# Fitting a nanobody to a basic, leucine-lined helical surface

The target is holo-[acyl-carrier-protein] synthase from Lentisphaerota, an enzyme that attaches the phosphopantetheine arm to acyl carrier protein. The binder is a nanobody, numbered sequentially along the chain, as is the target. Everything below, structures and binding outcomes alike, was computed from predicted interfaces; nothing has been measured.

Target sequence: MILGMGTDIVEISRIRKILKKNSYEFLSKVFTRKELRESQAKKNSAEYLAGRWAVKEAVSKALGCGIGSDCSWKDINTANDAKGAPKTSLSGTALKTSRKKHAGKIHVSISHEKDFAIATVILEK

Starting design: QVQLQESGGGLVQAGGSLRLSCAASGNISRILERGWYRQAPGKERELVASITSDGSTEYADSVKGRFTISRDNAKNTVYLQMNSLKPEDTAVYYCAAFQVVVLGEDDDNYVLVLYWGQGTQVTVSS

The two are predicted to dock like this:
């Protein structure tokens, strides 16, 4: 049973501007250390991080709460599995919120083209 | 862009201590995180300890309570104090810096890169 769905589109240039400014405070507020470390293996770190940002927004929409006290940026971690597919895990308040909705599985898909990254999230019982 | 120089490795008996140092030079701007990784024979390189530019630290579970990462910003140097050493700690220890780097002339070519030192051997005898 589908309990929620979210999608979000992120302009990759937003991430490039953050990287250009060396805004560690912002990067560390939004991305987990694991996500930042995984991005270093990519030829296009901005594209990679834009996808991870889109997932966080899409998760918050699928949970129905938005980013805030019930779902924070760093409660959402996305890493690639051995086949390169993105897998998203929840912790902290976002995990509590997902459990209140009786979510058992989280499905994520990420795509990007030139200037944009898009993510879709489905919460399933 | 950043250059990293390690020192302080060597041979020590189990229960002993060592202090590793890592001096950073060259382009030291836009460093998000400094740290220590280690690689034992036949194993993948693993995080040991790290410190972010705002001072937050992280440790591998296997070294918590025994190892301490610290820094001296005036010297651009990060230290790893290793106490209560075990034979399992035997490895090559690498200093690392996680830096935002501009590739080429275009403003759109910012990337995150993990830079490494040459490594220093730590051997703990039983």
């Amino acid at each position: 049973m589908i309990l929620g769905m979210g999608t979000d589109i992120v302009e990759i240039s937003r991430i490039r501007k953050i990287l250009k400014k060396n805004s560690y405070e912002f990067l560390s507020k939004v991305f987990t250390r694991k996500e930042l470390r995984e991005s270093q293996a990519k030829k296009n770190s901005a594209e990679y991080l834009a996808g991870r940002w889109a997932v966080k927004e899409a998760v918050s929409k699928a949970l129905g709460c938005g980013i805030g006290s019930d779902c924070s940026w760093k409660d959402i971690n996305t890493a690639n599995d051995a086949k390169g597919a993105p897998k998203t895990s929840l912790s902290g308040t976002a995990l509590k919120t997902s459990r209140k909705k009786h979510a058992g599985k989280i499905h994520v898909s990420i795509s990007h083209e030139k200037d944009f990254a898009i993510a879709t999230v489905i919460l399933e019982k | 862009q950043v250059q990293l120089q390690e020192s302080g490795g060597g041979l020590v008996q189990a229960g002993g201590s060592l202090r590793l140092s890592c001096a950073a030079s060259g382009n030291i701007s836009r460093i998000l995180e400094r740290g220590w990784y280690r690689q034992a024979p036949g194993k993948e390189r693993e995080l040991v300890a790290s410190i972010t530019s705002d001072g937050s630290t992280e440790y591998a579970d296997s070294v918590k309570g025994r190892f301490t990462i610290s820094r001296d910003n005036a010297k651009n140097t990060v230290y790893l104090q290793m106490n209560s050493l075990k034979p399992e700690d035997t490895a090559v220890y690498y200093c690392a810096a996680f830096q935002v780097v501009v590739l080429g002339e275009d403003d759109d070519n910012y990337v995150l890169v993990l830079y490494w030192g040459q490594g220093t051997q730590v051997t703990v005898s039983s």

In its predicted pose, the starting nanobody lay across target helices and a neighboring loop. This surface mixes basic residues (K20, R33, R37, K42, K43) with greasy ones (L19, L27, L36) and an exposed aromatic, Y24. The binder's CDR1 and CDR2 placed two acids, E33 and E58, against target R33 and R37, while L32 packed against Y24 and L27. Its long CDR3 supplied mostly nonpolar side chains: F98, V100, Y110, L112 and L114 covered L19, L36 and Q40, among others. This design was the first reference.

## 1. D108→A

D108 sits in CDR3, where its backbone hydrogen-bonded to target R16. The substitution swapped an acidic side chain for a small methyl group.

The calculation saw it as harmless: predicted affinity was about the same, and the reference stayed as it was. A108 kept only a slight contact with R16. The likely reason is that the acidic side chain was contributing little here.

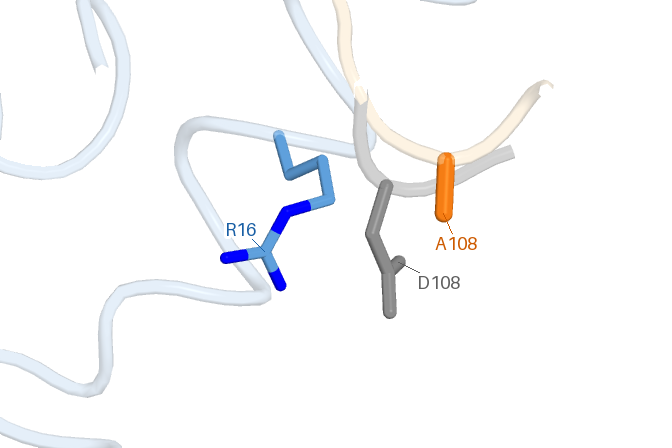
Close-up of D108→A near target R16, with the old side chain in gray, the new one in orange and the target in blue. In every panel, a dashed line is a polar contact in that particular model; the text goes by what most predictions agree on, which may be fewer bonds.

## 2. L112→G

L112, also in CDR3, packed on target L19 and Q40, and its backbone hydrogen-bonded to S45. Glycine removed the side chain entirely.

The mutant was a poorer predicted binder, so the reference was kept. Its pose could not be modelled reliably, which leaves no new contacts to describe. Glycine has nothing with which to replace leucine's nonpolar packing, and that probably hurt.

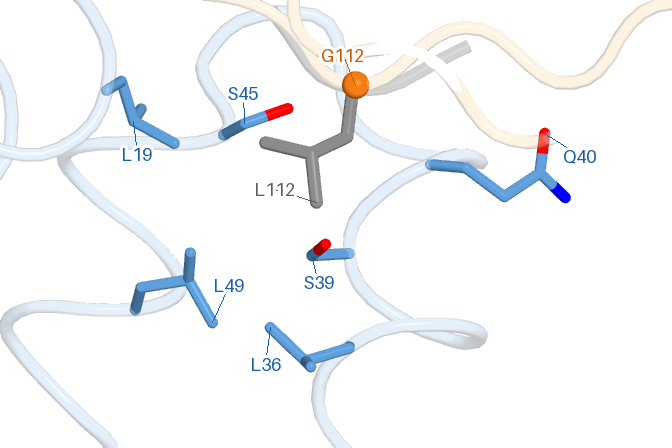
Close-up of L112→G, laid onto the earlier design's pose, with target L19, L36, S39, Q40, S45 and L49.

## 3. E33→L/S56→T/V100→L

Three loops changed at once. In CDR1, E33 formed salt bridges with target R33 and R37. In CDR2, the backbone of S56 hydrogen-bonded to R33. In CDR3, V100 packed on L19.

This combination was disfavored by the calculation and was not carried forward. No dependable pose emerged for it. Leucine cannot pair with two arginines as glutamate does, so E33→L is a plausible culprit, but the three substitutions were not separated.

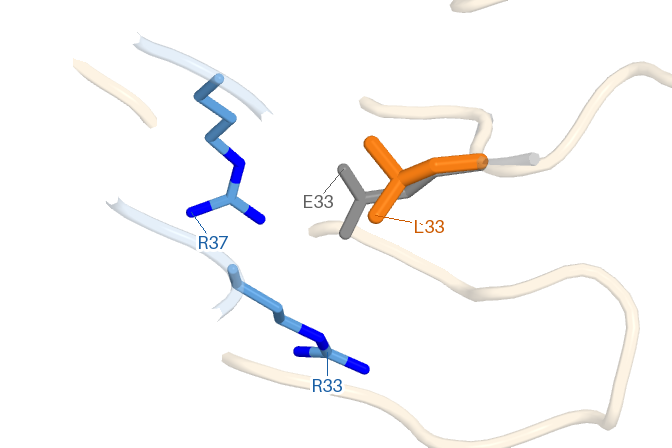
Close-up of E33→L, laid onto the earlier design's pose, with target R33 and R37.

## 4. T52→V/D107→E

T52 in CDR2 packed on target Y24, and D107 in CDR3 formed a salt bridge with K20. Valine is similar in size to threonine but lacks its hydroxyl; glutamate keeps aspartate's charge on a longer side chain.

Predicted affinity hardly moved, and the reference was retained. V52 still packed on Y24, whereas E107 held no lasting contact with the target. Elsewhere, the binder's V111 gained packing on S45. Threonine's hydroxyl was probably not important against Y24, and the pair as a whole tolerated losing the K20 salt bridge.

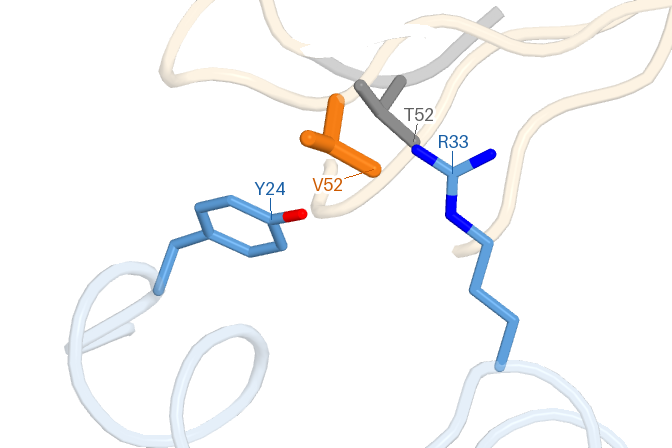
Close-up of T52→V with target Y24 and R33.

## 5. R30→S/L114→R

R30 in CDR1 packed on target N22, and L114 in CDR3 packed on Q40. One substitution removed a long, positively charged side chain; the other introduced one.

The result was a poorer predicted binder, and the reference did not change. With no trustworthy pose, the new contacts are unknown. Arginine at 114 adds positive charge facing an already basic surface, which may have counted against it, though the loss of R30 could equally be responsible.

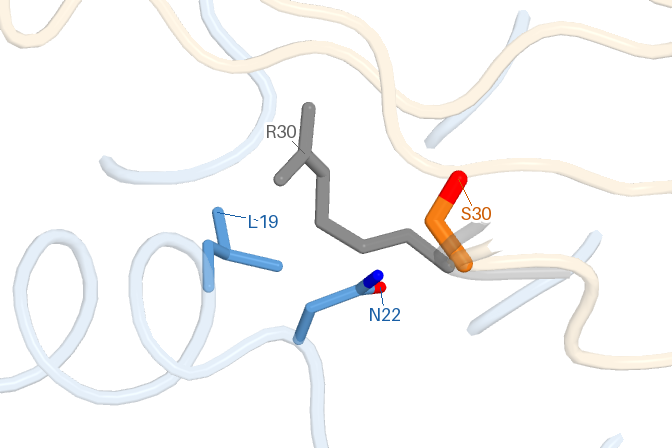
Close-up of R30→S with target L19 and N22.

## 6. L32→V/S53→I

L32 in CDR1 packed on target Y24 and L27. S53 in CDR2 made only a slight contact with Y24. Here one nonpolar side chain became shorter, and a small polar one became bulky and greasy.

Predicted affinity decreased, so this mutant was set aside. The model gave no firm placement for either new side chain. Valine reaches less far than leucine and may cover Y24 and L27 less well, but the effect of isoleucine at 53 cannot be told apart from it.

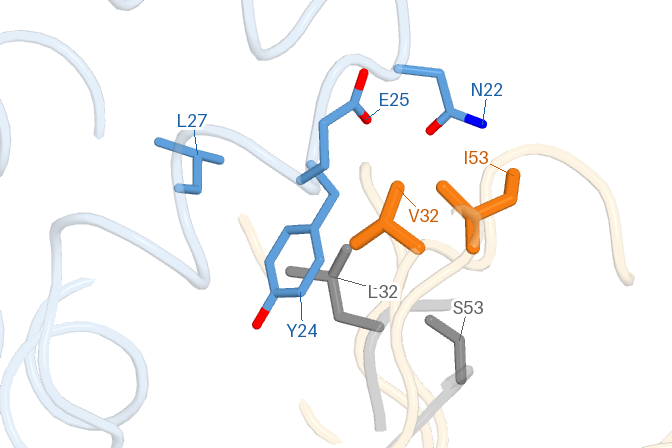
Close-up of L32→V/S53→I with target N22, Y24, E25 and L27.

## 7. F98→Q

F98 in CDR3 packed on target L36, R37 and Q40. Glutamine replaced its aromatic ring with a polar amide.

This was a better predicted binder and became the new reference. Q98 hydrogen-bonded to the backbone of L36 and to Q40. The binder's L112 also gained packing on L36, while E58 lost its packing on R33. An amide can satisfy polar groups that a phenyl ring cannot, which fits the improvement.

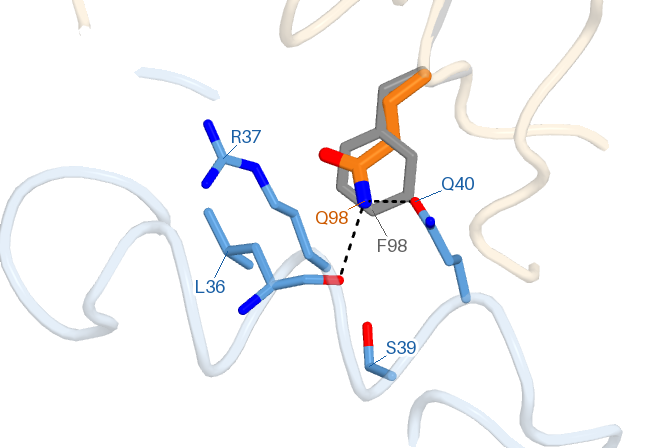
Close-up of F98→Q with target L36, R37, S39 and Q40.

## 8. N109→E

N109, near the tip of CDR3, made only slight contact with target K43. The substitution put a negative charge near that lysine.

Despite the apparent charge match, the calculation disfavored it, and the reference stood. No reliable pose was obtained, and the earlier contacts do not explain the drop.

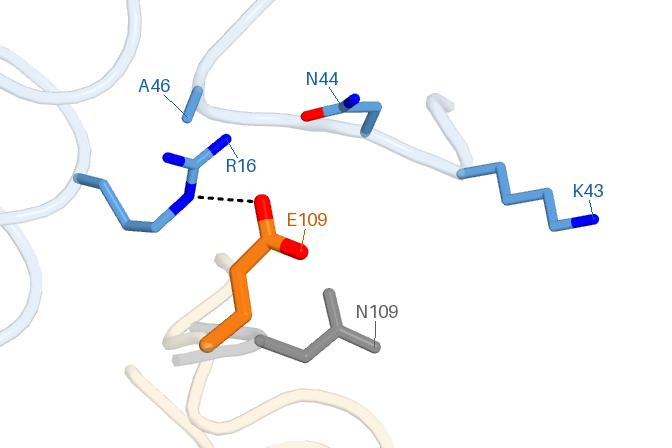
Close-up of N109→E with target R16, K43, N44 and A46.

## 9. Q98→L/V111→R/L112→P

All three positions lie in CDR3. Q98 hydrogen-bonded to the backbone of target L36 and to Q40. V111 packed on S45. L112 packed on L19, L36 and Q40, with a backbone hydrogen bond to S45.

Predicted affinity was far higher, and this mutant became the reference. L98 packed on L36 and Q40, and P112 on L27. The side chain of R111 hydrogen-bonded to the backbone of Q40, K42 and K43 while packing on S45. In CDR1, R30 moved its packing from N22 to Y24, L32 added S28, and E33 packed on R33; in CDR2, T52 lost its packing on Y24 and R33. Arginine's long polar side chain can make several hydrogen bonds at once, a likely contributor, although the gain belongs to the trio.

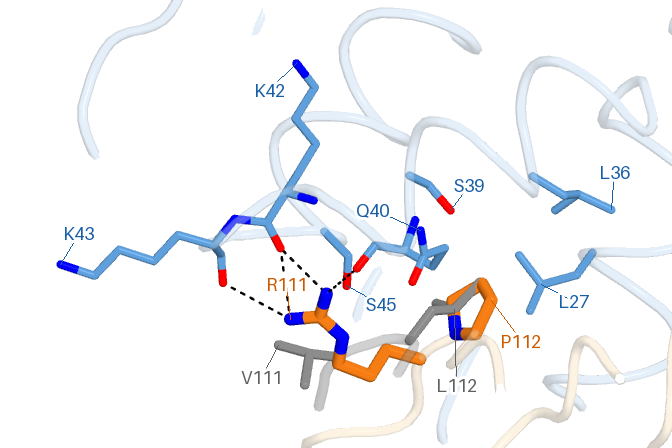
Close-up of V111→R/L112→P with target L27, L36, S39, Q40, K42, K43 and S45.

## 10. R30→V

In the new reference, R30 packed on target Y24. Valine is much shorter and carries no charge.

The calculation rated this substitution as very harmful, and the reference was unchanged. V30 packed on N22 instead of Y24. Contacts also disappeared elsewhere: L32 with S28, V100 with L27, and Y110 with S23. Valine is probably too short to cover the tyrosine as arginine did.

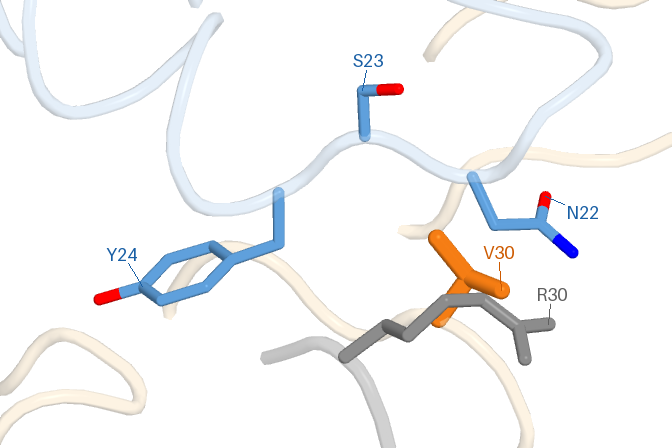
Close-up of R30→V with target N22, S23 and Y24.

## 11. N109→E/V113→K

N109 now had no lasting contact with the target, and V113, near the end of CDR3, only grazed Q40. The pair introduced one negative and one positive charge.

Predicted affinity increased, and this mutant took over as the reference. E109 made a slight contact with K43, and K113 touched Q40 as lightly as valine had. Meanwhile, E33 lost its packing on R33, and D108 lost a salt bridge with K20. These contacts do not account for the gain, and the two substitutions were not tested apart in this setting.

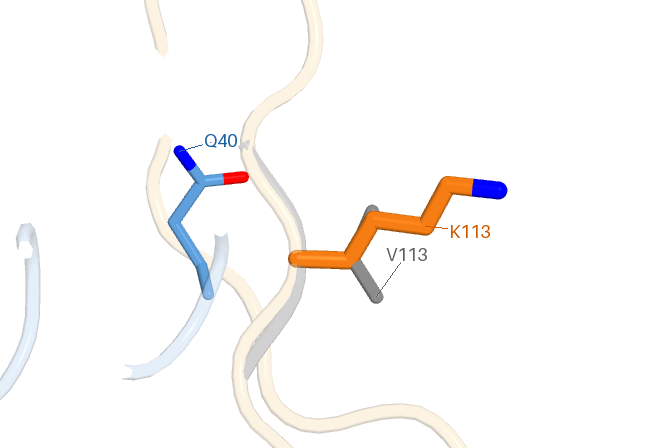
Close-up of V113→K with target Q40.

## 12. I31→V/L98→F/R111→K

I31 in CDR1 touched target Y24 lightly. L98 packed on L36, R37 and Q40. R111 hydrogen-bonded through its side chain to the backbone of Q40, K42 and K43, and packed on S45.

This was a much poorer predicted binder, and the reference remained in place. F98 packed on the same three residues as leucine, but K111 kept only the hydrogen bond to K42's backbone, along with its packing on S45. V31 lightly touched N22. The whole pose shifted: R30 left Y24 for N22 and the backbone of K20, L32 lost S28 and L36, and V100 gained L19. Lysine can form fewer hydrogen bonds than arginine, which may have weakened the anchor at 111, but the trio cannot be untangled.

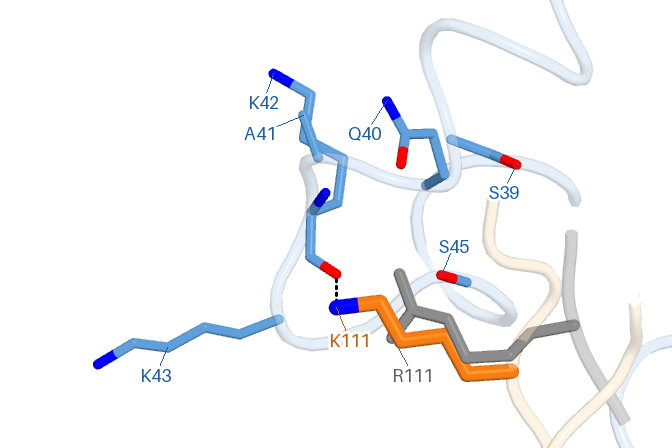
Close-up of R111→K with target S39, Q40, A41, K42, K43 and S45.

## 13. D108→P

D108 now packed on target K20. Proline removed the charge and made the backbone more rigid.

The substitution was predicted to be harmless, with affinity essentially level, so the reference was not replaced. P108 only brushed K20, but neighboring D107 formed a salt bridge with that lysine. One acid probably compensated for the loss of the other.

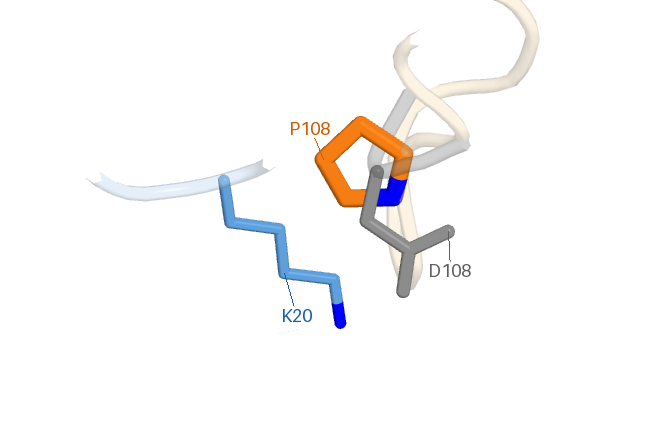
Close-up of D108→P with target K20.

## 14. S53→G/D54→G

In CDR2, S53 hydrogen-bonded to target Y24, while D54 had no lasting contact. Both became glycine.

Predicted affinity fell sharply, and the reference was kept. G53 still hydrogen-bonded to Y24, now through its backbone, and G54 touched the same tyrosine lightly. R30 gained packing on N22, the backbone of T57 a hydrogen bond to R33, and P112 packing on L19. Against that, L32 lost L27 and S28, and E58 lost its packing on R33. Two adjacent glycines make a loop more flexible, which may have loosened this region.

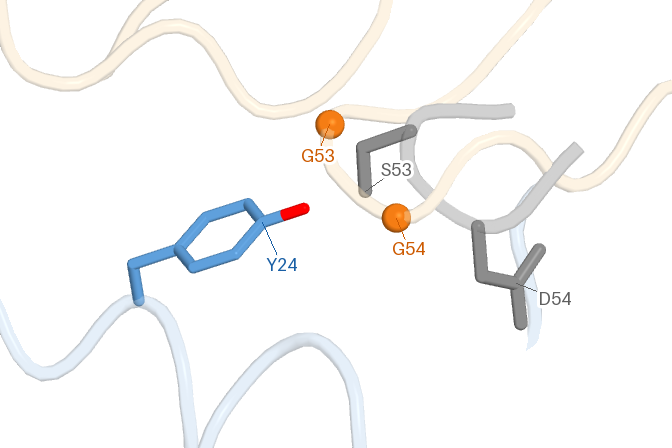
Close-up of S53→G/D54→G with target Y24.

## 15. E33→L/S56→G/D108→G

E33 formed salt bridges with target R33 and R37. S56 hydrogen-bonded to R33 through its backbone and through a second bond, and D108 packed on K20.

The combination was strongly disfavored by the calculation, leaving the reference as it was. No pose could be assigned with confidence. Losing the negative charge opposite two arginines is a likely cause, though the other two substitutions may have contributed.

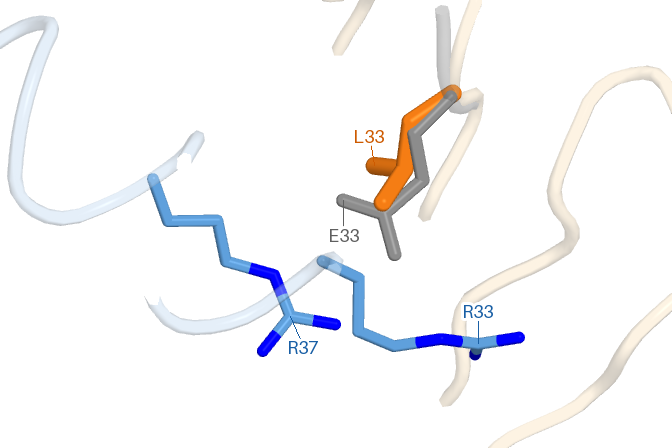
Close-up of E33→L, laid onto the earlier design's pose, with target R33 and R37.

## The overall best design

The best design was the N109→E/V113→K mutant, which also carried L98, R111 and P112 from the earlier CDR3 changes. It is a far better predicted binder than the starting nanobody, with a confidently modelled interface.

Final design: QVQLQESGGGLVQAGGSLRLSCAASGNISRILERGWYRQAPGKERELVASITSDGSTEYADSVKGRFTISRDNAKNTVYLQMNSLKPEDTAVYYCAALQVVVLGEDDDEYRPKLYWGQGTQVTVSS

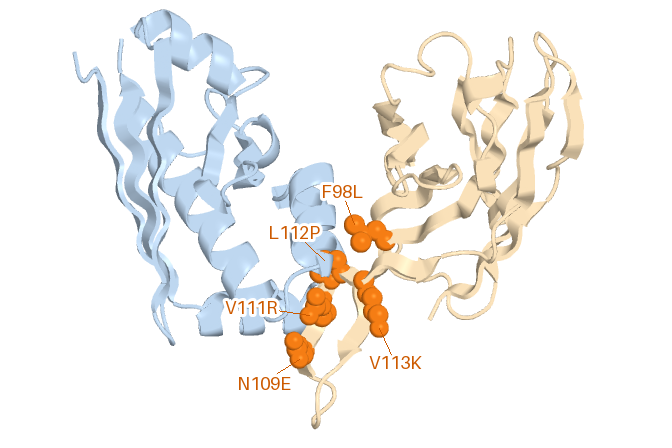
The whole final complex, with the target in pale blue, the binder in pale orange and the side chains that differ from the start as orange spheres.

## What this target wants from a binder

The predictions favor acids opposite target R33 and R37. Binder E33 and E58 fill that role, and both combinations that replaced E33 with leucine lost ground, though neither isolated it. In CDR1, they also favor keeping R30 over Y24: valine there, tested alone, was very harmful. L32 belongs against Y24, L27, S28 and L36, and a shorter side chain is a risk, on evidence shared with a second substitution.

In CDR3, position 98 faces both greasy and polar groups. Glutamine beat phenylalanine there when tested alone, and leucine served well within the best design. Position 111 appears to want a long side chain rich in hydrogen-bonding capacity, and arginine fits. Position 112 should avoid glycine; proline worked alongside L98 and R111. L114 is best left nonpolar, with the caution that its arginine replacement was tested only in a pair.

Position 108 is forgiving, accepting alanine and proline at different stages. Position 109 depends on context: glutamate hurt alone in an earlier design but was favored later alongside K113. In CDR2, avoid the paired glycines at 53 and 54.